Scientist: The target is the bacterial dihydrolipoyllysine-residue acetyltransferase component of the pyruvate dehydrogenase complex.

Target sequence: MMVTVKLPKLGELAEMAVLLEWRCAPGDVVVEGQALAEMETDKVTTDLPSPVAGKVVELLAGIDDEMTVGDPLLRIDTA

Starting antibody Fv: VH: QVQLKQSGPGLVQPSQSLSITCTVSGFSLTKYHIHWVRQSPGKGLEWLGVIYKKGSKLYNTPFTSRLSINKDNSKSQVFFKMNSLQSNDTAIYYCARNDDDDYDIMAYWGQGTLVTVSA VL: DILLTQSPVILSVSPGERVSFSCRASQSVSNYLHWYQQRTNGSPRLLIKYASTSVDGIPSRFSGSGSGTDFTLSINSVESEDIADYYCQQVLSDVLTFGAGTKLELK

This is the structural model for those sequences.
Amino acid sequence: MMVTVKLPKLGELAEMAVLLEWRCAPGDVVVEGQALAEMETDKVTTDLPSPVAGKVVELLAGIDDEMTVGDPLLRIDTA
Amino acid sequence: QVQLKQSGPGLVQPSQSLSITCTVSGFSLTKYHIHWVRQSPGKGLEWLGVIYKKGSKLYNTPFTSRLSINKDNSKSQVFFKMNSLQSNDTAIYYCARNDDDDYDIMAYWGQGTLVTVSA
Amino acid sequence: DILLTQSPVILSVSPGERVSFSCRASQSVSNYLHWYQQRTNGSPRLLIKYASTSVDGIPSRFSGSGSGTDFTLSINSVESEDIADYYCQQVLSDVLTFGAGTKLELK
């Protein structure tokens, strides 16, 4: 099945984040909880964890993109 | 106060198109996603699709060929269009806004639009 | 698509009783499962998010539990205003799905 990973709320007041670095690429196999990206919110960096195990299909955001909660980041195929 | 108000009920002849306008207030369409869900005796609650706050869309697989969701942020309106209706498309159609903490939780719902497709 | 199976179809109880609603997913949805109430002629109303997290404005008699494939919504003391249909929903996959619902009625 296809899962579109969207930017979660990464802190109580954080409504936006900046994508600093990808920790995965299309074709990679990931596990649940694996760090997919490094994000910056309110001058704090944190990792974006995968909600599922699967294969990365597509990256939907670029490095240094400013993003808000709910913005799509990548697609994972869990099949 | 968050509100979603849908255009009124419709009687549609087979193979015709359905159009529903969801007019929102108390929030900006640039900040929230709008989901569409229908409810019928045969299939219960069925998710149809979403228009994301930035304008991209995702449709449930059976509807990709006949569903179109668009919006006008300045008018606070979301437009639902579905083509080629048949009798099994008779349902109550809802628009819904996501929760503040999660984009796929439907926290606020419109009043529903009853759509009847004549036999 | 992820199938959600709700049981029973109808719950018939007396006021003040504890009731439980079951939702089973065809595959793990982790905690990405939500519960809605729908009264006659009403729109769905969010009750519980993320399997067990309370929602502001929802009476404390409502609670949720479970993870993975097996989920439960409970009302610890049913009131007449709780007469409604109850639906579970999963949001893990791109295609969001609902259960067929359980009807709560009073004897």

Colleague: All the structures and outcomes here are predictions, with no measured affinities behind them.

Scientist: Take L:L92V, numbering sequentially along each chain, with H: for heavy, L: for light and no prefix for the target. What happens?

Colleague: The leucine, in CDR-L3, rests against M1 and V52. The variant ranks far worse than the starting design, which remains our reference, the best so far. It has no reliable binding pose, so I can only infer that valine is too short, or branches too near the backbone, to fit this hydrophobic patch.

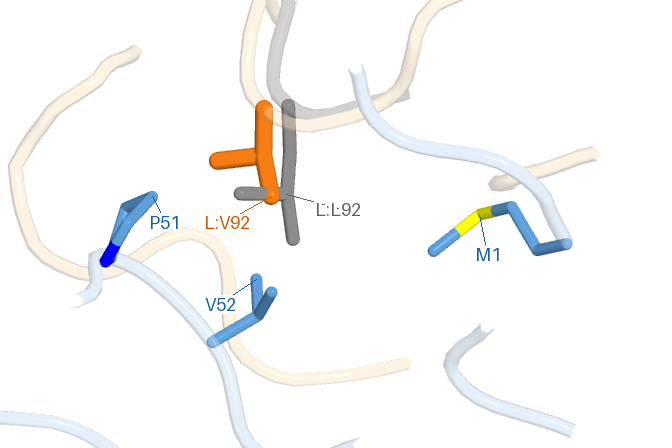
L:L92V beside M1, P51 and V52, with the old side chain gray, the new one orange and target residues blue. Throughout, dashed lines are the polar contacts of just the one model drawn; the text goes by what most predictions agree on, which may be fewer bonds.

Scientist: What about L:D94G, in the same loop?

Colleague: The aspartate lies along M2, V3 and T4. It forms a backbone-to-backbone hydrogen bond with M2, hydrogen bonds to the side chain and backbone of T4, and a salt bridge with R75. Glycine is predicted to destabilize the complex severely. The resulting pose is uncertain, but losing the polar side chain and loosening the loop could both contribute.

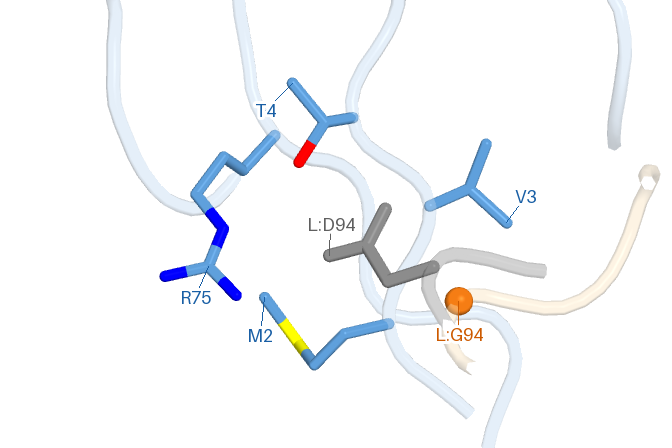
L:D94G laid onto the reference pose, with M2, V3, T4 and R75.

Scientist: And L:D94Y?

Colleague: This replaces the same contacts with M2 through T4 and R75, and it is strongly disfavored by the calculation. No dependable arrangement emerges. Tyrosine can hydrogen bond, but it lacks the charge, and its ring may crowd the target strand.

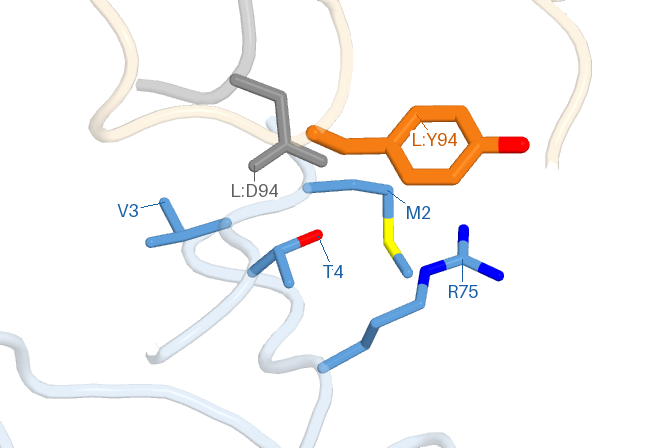
L:D94Y near M2, V3, T4 and R75.

Scientist: How does L:D94K fare?

Colleague: That reverses the charge of the residue paired with R75. It ranks far worse, so the aspartate stays. The new contacts can't be trusted, though repulsion between lysine and arginine is a plausible cause.

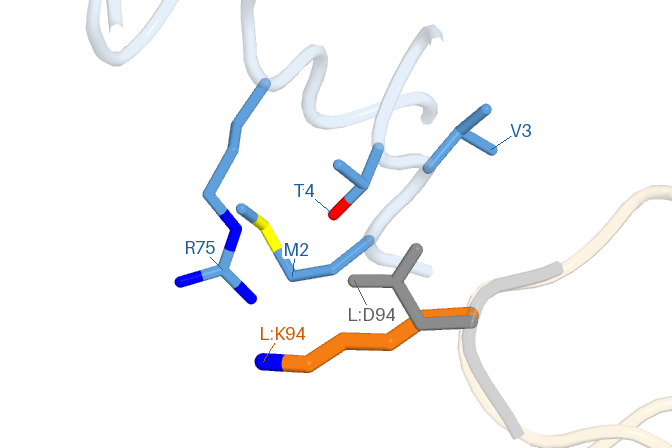
L:D94K superimposed on the reference pose, alongside M2, V3, T4 and R75.

Scientist: On the heavy chain, what does H:Y103Q do?

Colleague: This CDR-H3 tyrosine sits against K6 and G70. Glutamine is predicted to weaken binding, and the antibody's placement becomes uncertain. A flexible, polar side chain probably covers that surface less well than a ring.

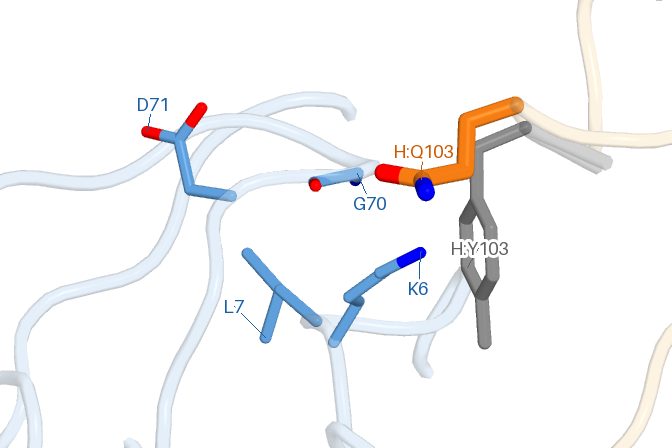
H:Y103Q with K6, L7, G70 and D71.

Scientist: And an acid there, H:Y103E?

Colleague: Again the ring touching K6 and G70 goes, and the variant ranks worse. There is no convincing pose to inspect. Any attraction to K6 apparently fails to repay the lost packing.

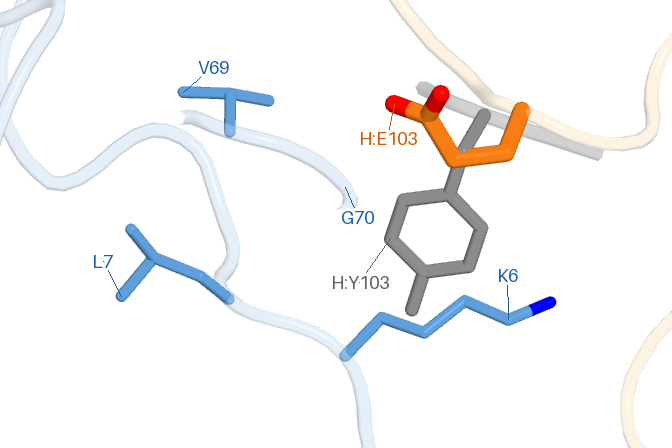
H:Y103E with K6, L7, V69 and G70.

Scientist: What about H:Y103P?

Colleague: Proline takes the tyrosine's place against K6 and G70, and is predicted to be tolerated, ranking about level. The reference keeps tyrosine. Proline touches both of the same residues, which suggests that nonpolar contact matters more here than aromaticity or the hydroxyl.

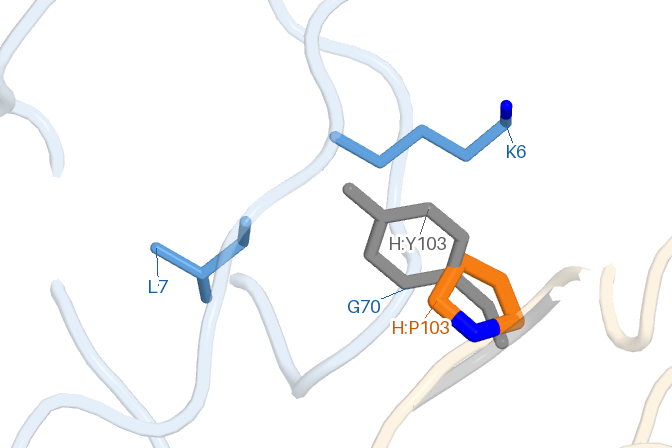
H:Y103P beside K6, L7 and G70.

Scientist: And H:Y103D?

Colleague: Trading that same packing for a short acid is disfavored by the calculation. The binding geometry is unresolved. As with glutamate, stripping water from a carboxylate may cost too much at this spot.

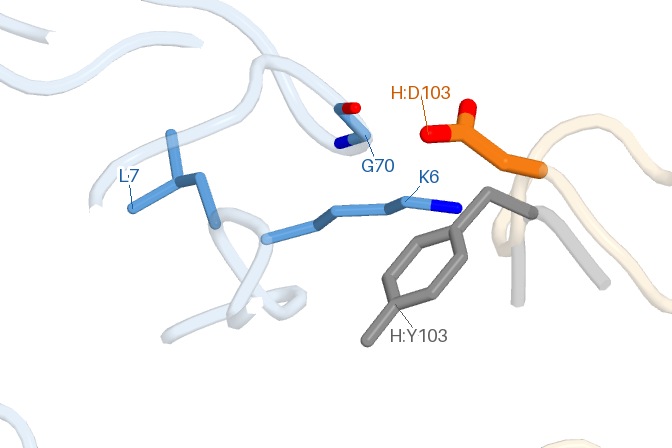
H:Y103D beside K6, L7 and G70.

Scientist: What happens with H:H33Q?

Colleague: The histidine, in CDR-H1, hydrogen bonds to the backbone of G70. This variant ranks far better and becomes the reference. Glutamine only grazes G70. Elsewhere, H:D101 gains packing against K9, H:D104 against K6 and L:L92 against V3, while H:K53 loses its salt bridge with D71. Removing the rigid ring may let the other loops settle more closely, but glutamine's own contacts don't explain so large a gain.

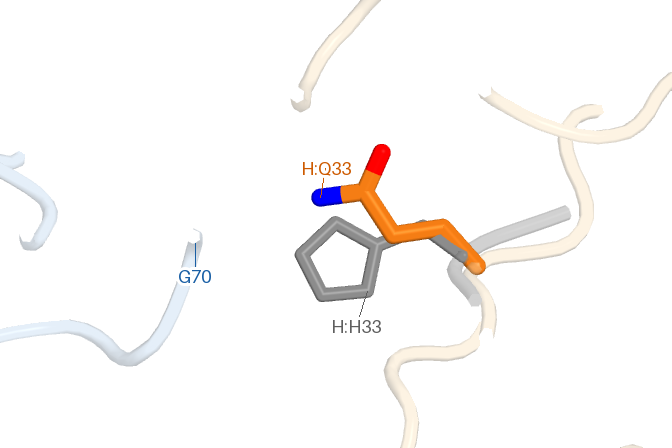
H:H33Q next to G70.

Scientist: On that background, how does L:D94W do?

Colleague: The aspartate still lies along M2 through T4 with its hydrogen bonds, although the R75 salt bridge isn't evident in this reference. Tryptophan is predicted to be very damaging, and it leaves no trustworthy pose. Like tyrosine, it probably brings too much bulk where a carboxylate fits.

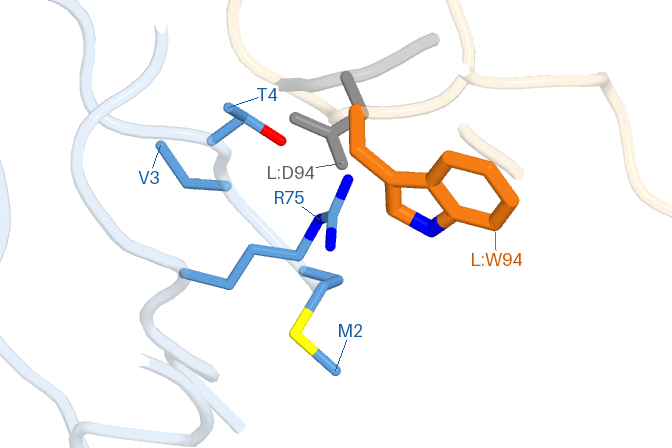
L:D94W near M2, V3, T4 and R75.

Scientist: What about L:L92I?

Colleague: Leucine now touches M1, V3 and V52. Its isomer ranks worse, so leucine stays. Isoleucine contacts P51 and V52, giving up M1 and V3. H:Y52 also loses its packing with K6, and L:D94 with M2 and T4. In exchange, L:Q27 meets M1, H:Y103 hydrogen bonds to the K6 backbone, and L:S30 to E32. Since isoleucine and valine both branch next to the backbone, shape seems to matter as well as hydrophobicity.

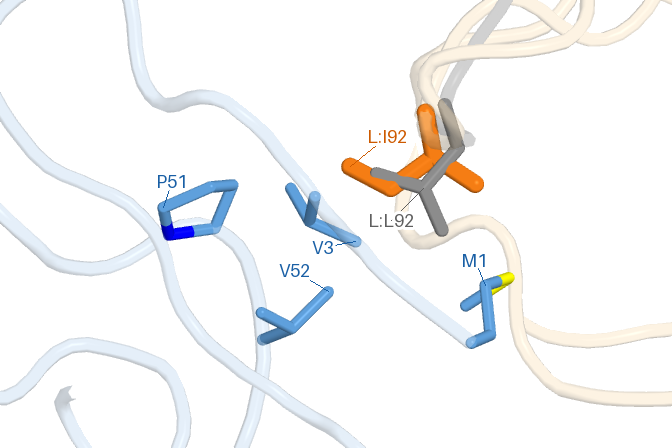
L:L92I among M1, V3, P51 and V52.

Scientist: And H:D104W?

Colleague: This CDR-H3 aspartate lies against K6 and forms a salt bridge with it. The swap is predicted to weaken binding greatly. Tryptophan still touches K6 but cannot pair with its charge. H:Y52 gains a hydrogen bond to K6, L:S30 gains one to E32, and H:K53 recovers its bridge to D71, yet these apparently cannot replace the lost ion pair.

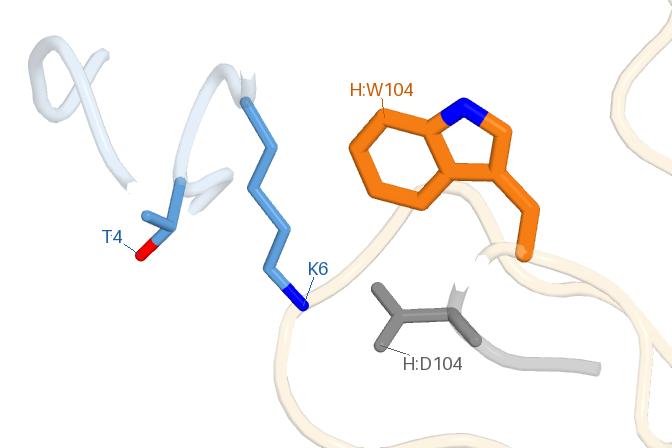
H:D104W with T4 and K6.

Scientist: How does L:D94E compare?

Colleague: The aspartate contacts M2, V3 and T4, hydrogen bonding to M2 and T4. Glutamate is predicted to stabilize the complex, and it joins H:H33Q in the reference. It keeps the backbone bond and packing with M2 and the bond to the T4 side chain, and it forms a salt bridge with R75. It gives up the T4 backbone bond and the packing against V3 and T4. Meanwhile H:Y52 picks up P72, and H:Y103 picks up V69. The extra methylene probably lets the acid reach R75 more comfortably.

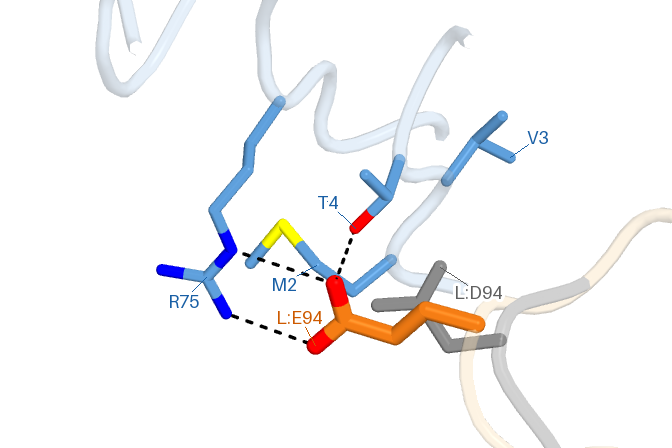
L:D94E near M2, V3, T4 and R75.

Scientist: What does L:Y32R do?

Colleague: That CDR-L1 tyrosine leans on P51. With arginine, the variant ranks worse. The new side chain finds no lasting partner on the target, and H:D101 loses its packing against K9, although H:K53 regains the D71 bridge. Aromatic rings often sit well against proline, and a flexible, charged chain is likely a poor substitute.

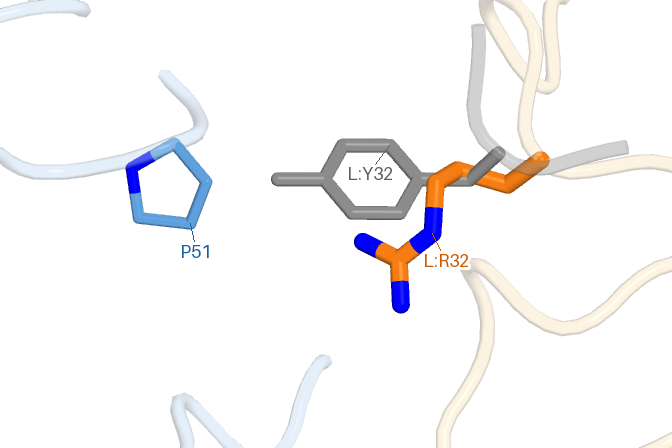
L:Y32R next to P51.

Scientist: And L:Y32F?

Colleague: This removes just the hydroxyl from the ring touching P51. The ranking is essentially unchanged, so the reference keeps tyrosine. Phenylalanine preserves the P51 contact, suggesting that the ring does the work.

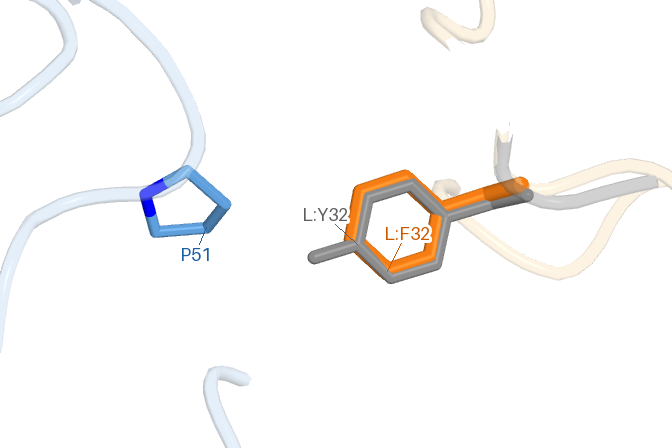
L:Y32F next to P51.

Scientist: What about H:L58T?

Colleague: The leucine, in CDR-H2, only brushes T4. The swap is predicted to be neutral and isn't carried forward. Threonine makes no persistent target contact, and there was probably little to lose.

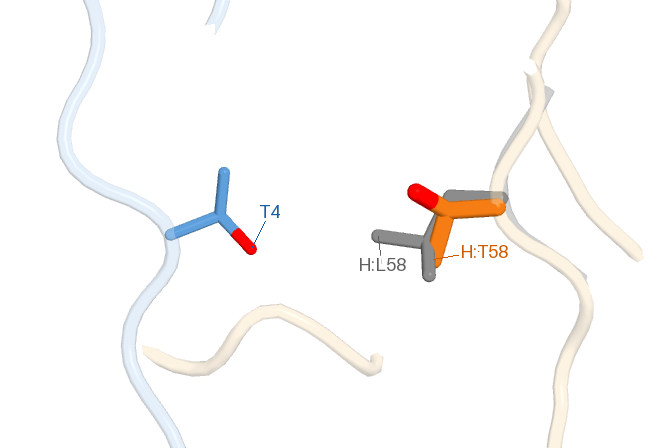
H:L58T with T4.

Scientist: Which design is best overall?

Colleague: The one carrying H:H33Q and L:D94E. It ranks far better than the start, and its interface is predicted with confidence.

Final sequence: VH: QVQLKQSGPGLVQPSQSLSITCTVSGFSLTKYQIHWVRQSPGKGLEWLGVIYKKGSKLYNTPFTSRLSINKDNSKSQVFFKMNSLQSNDTAIYYCARNDDDDYDIMAYWGQGTLVTVSA VL: DILLTQSPVILSVSPGERVSFSCRASQSVSNYLHWYQQRTNGSPRLLIKYASTSVDGIPSRFSGSGSGTDFTLSINSVESEDIADYYCQQVLSEVLTFGAGTKLELK

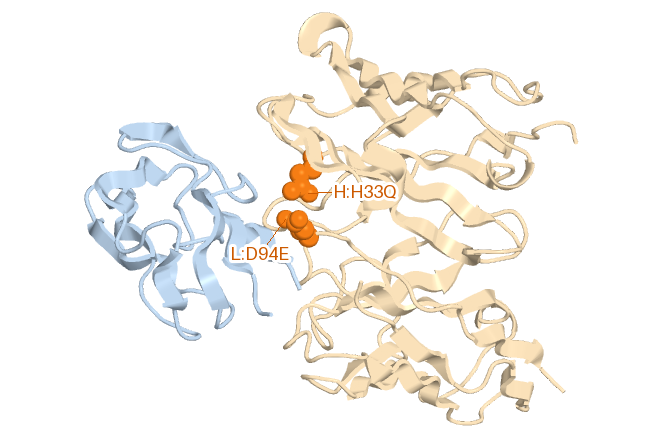
The whole final complex, with the target pale blue, the binder pale orange and the H:H33Q and L:D94E side chains as orange spheres.

Scientist: So what does this target want from a binder?

Colleague: The predictions favor acids facing its basic residues. L:E94 pairs with R75 while hydrogen bonding to M2 and T4, and H:D104 pairs with K6. H:D101 with K9 and H:K54 with D71 add further charge pairs, though no swap tests them. The same caution applies to H:Y52 against K6 and P72, and to H:K53 bonding with T68 and V69.

They also favor well-shaped nonpolar contacts: leucine at L:92 against M1, V3 and V52, an aromatic ring at L:32 against P51, and tyrosine or proline at H:103 against K6 and G70. Glutamine is preferred to histidine at H:33 despite making little contact, so a hydrogen bond isn't always worth keeping.

The calculation disfavors glycine, lysine or large aromatics at L:94, tryptophan at H:104, valine or isoleucine at L:92, and arginine at L:32. It also disfavors glutamine or acids at H:103, even with the target's K6 close by.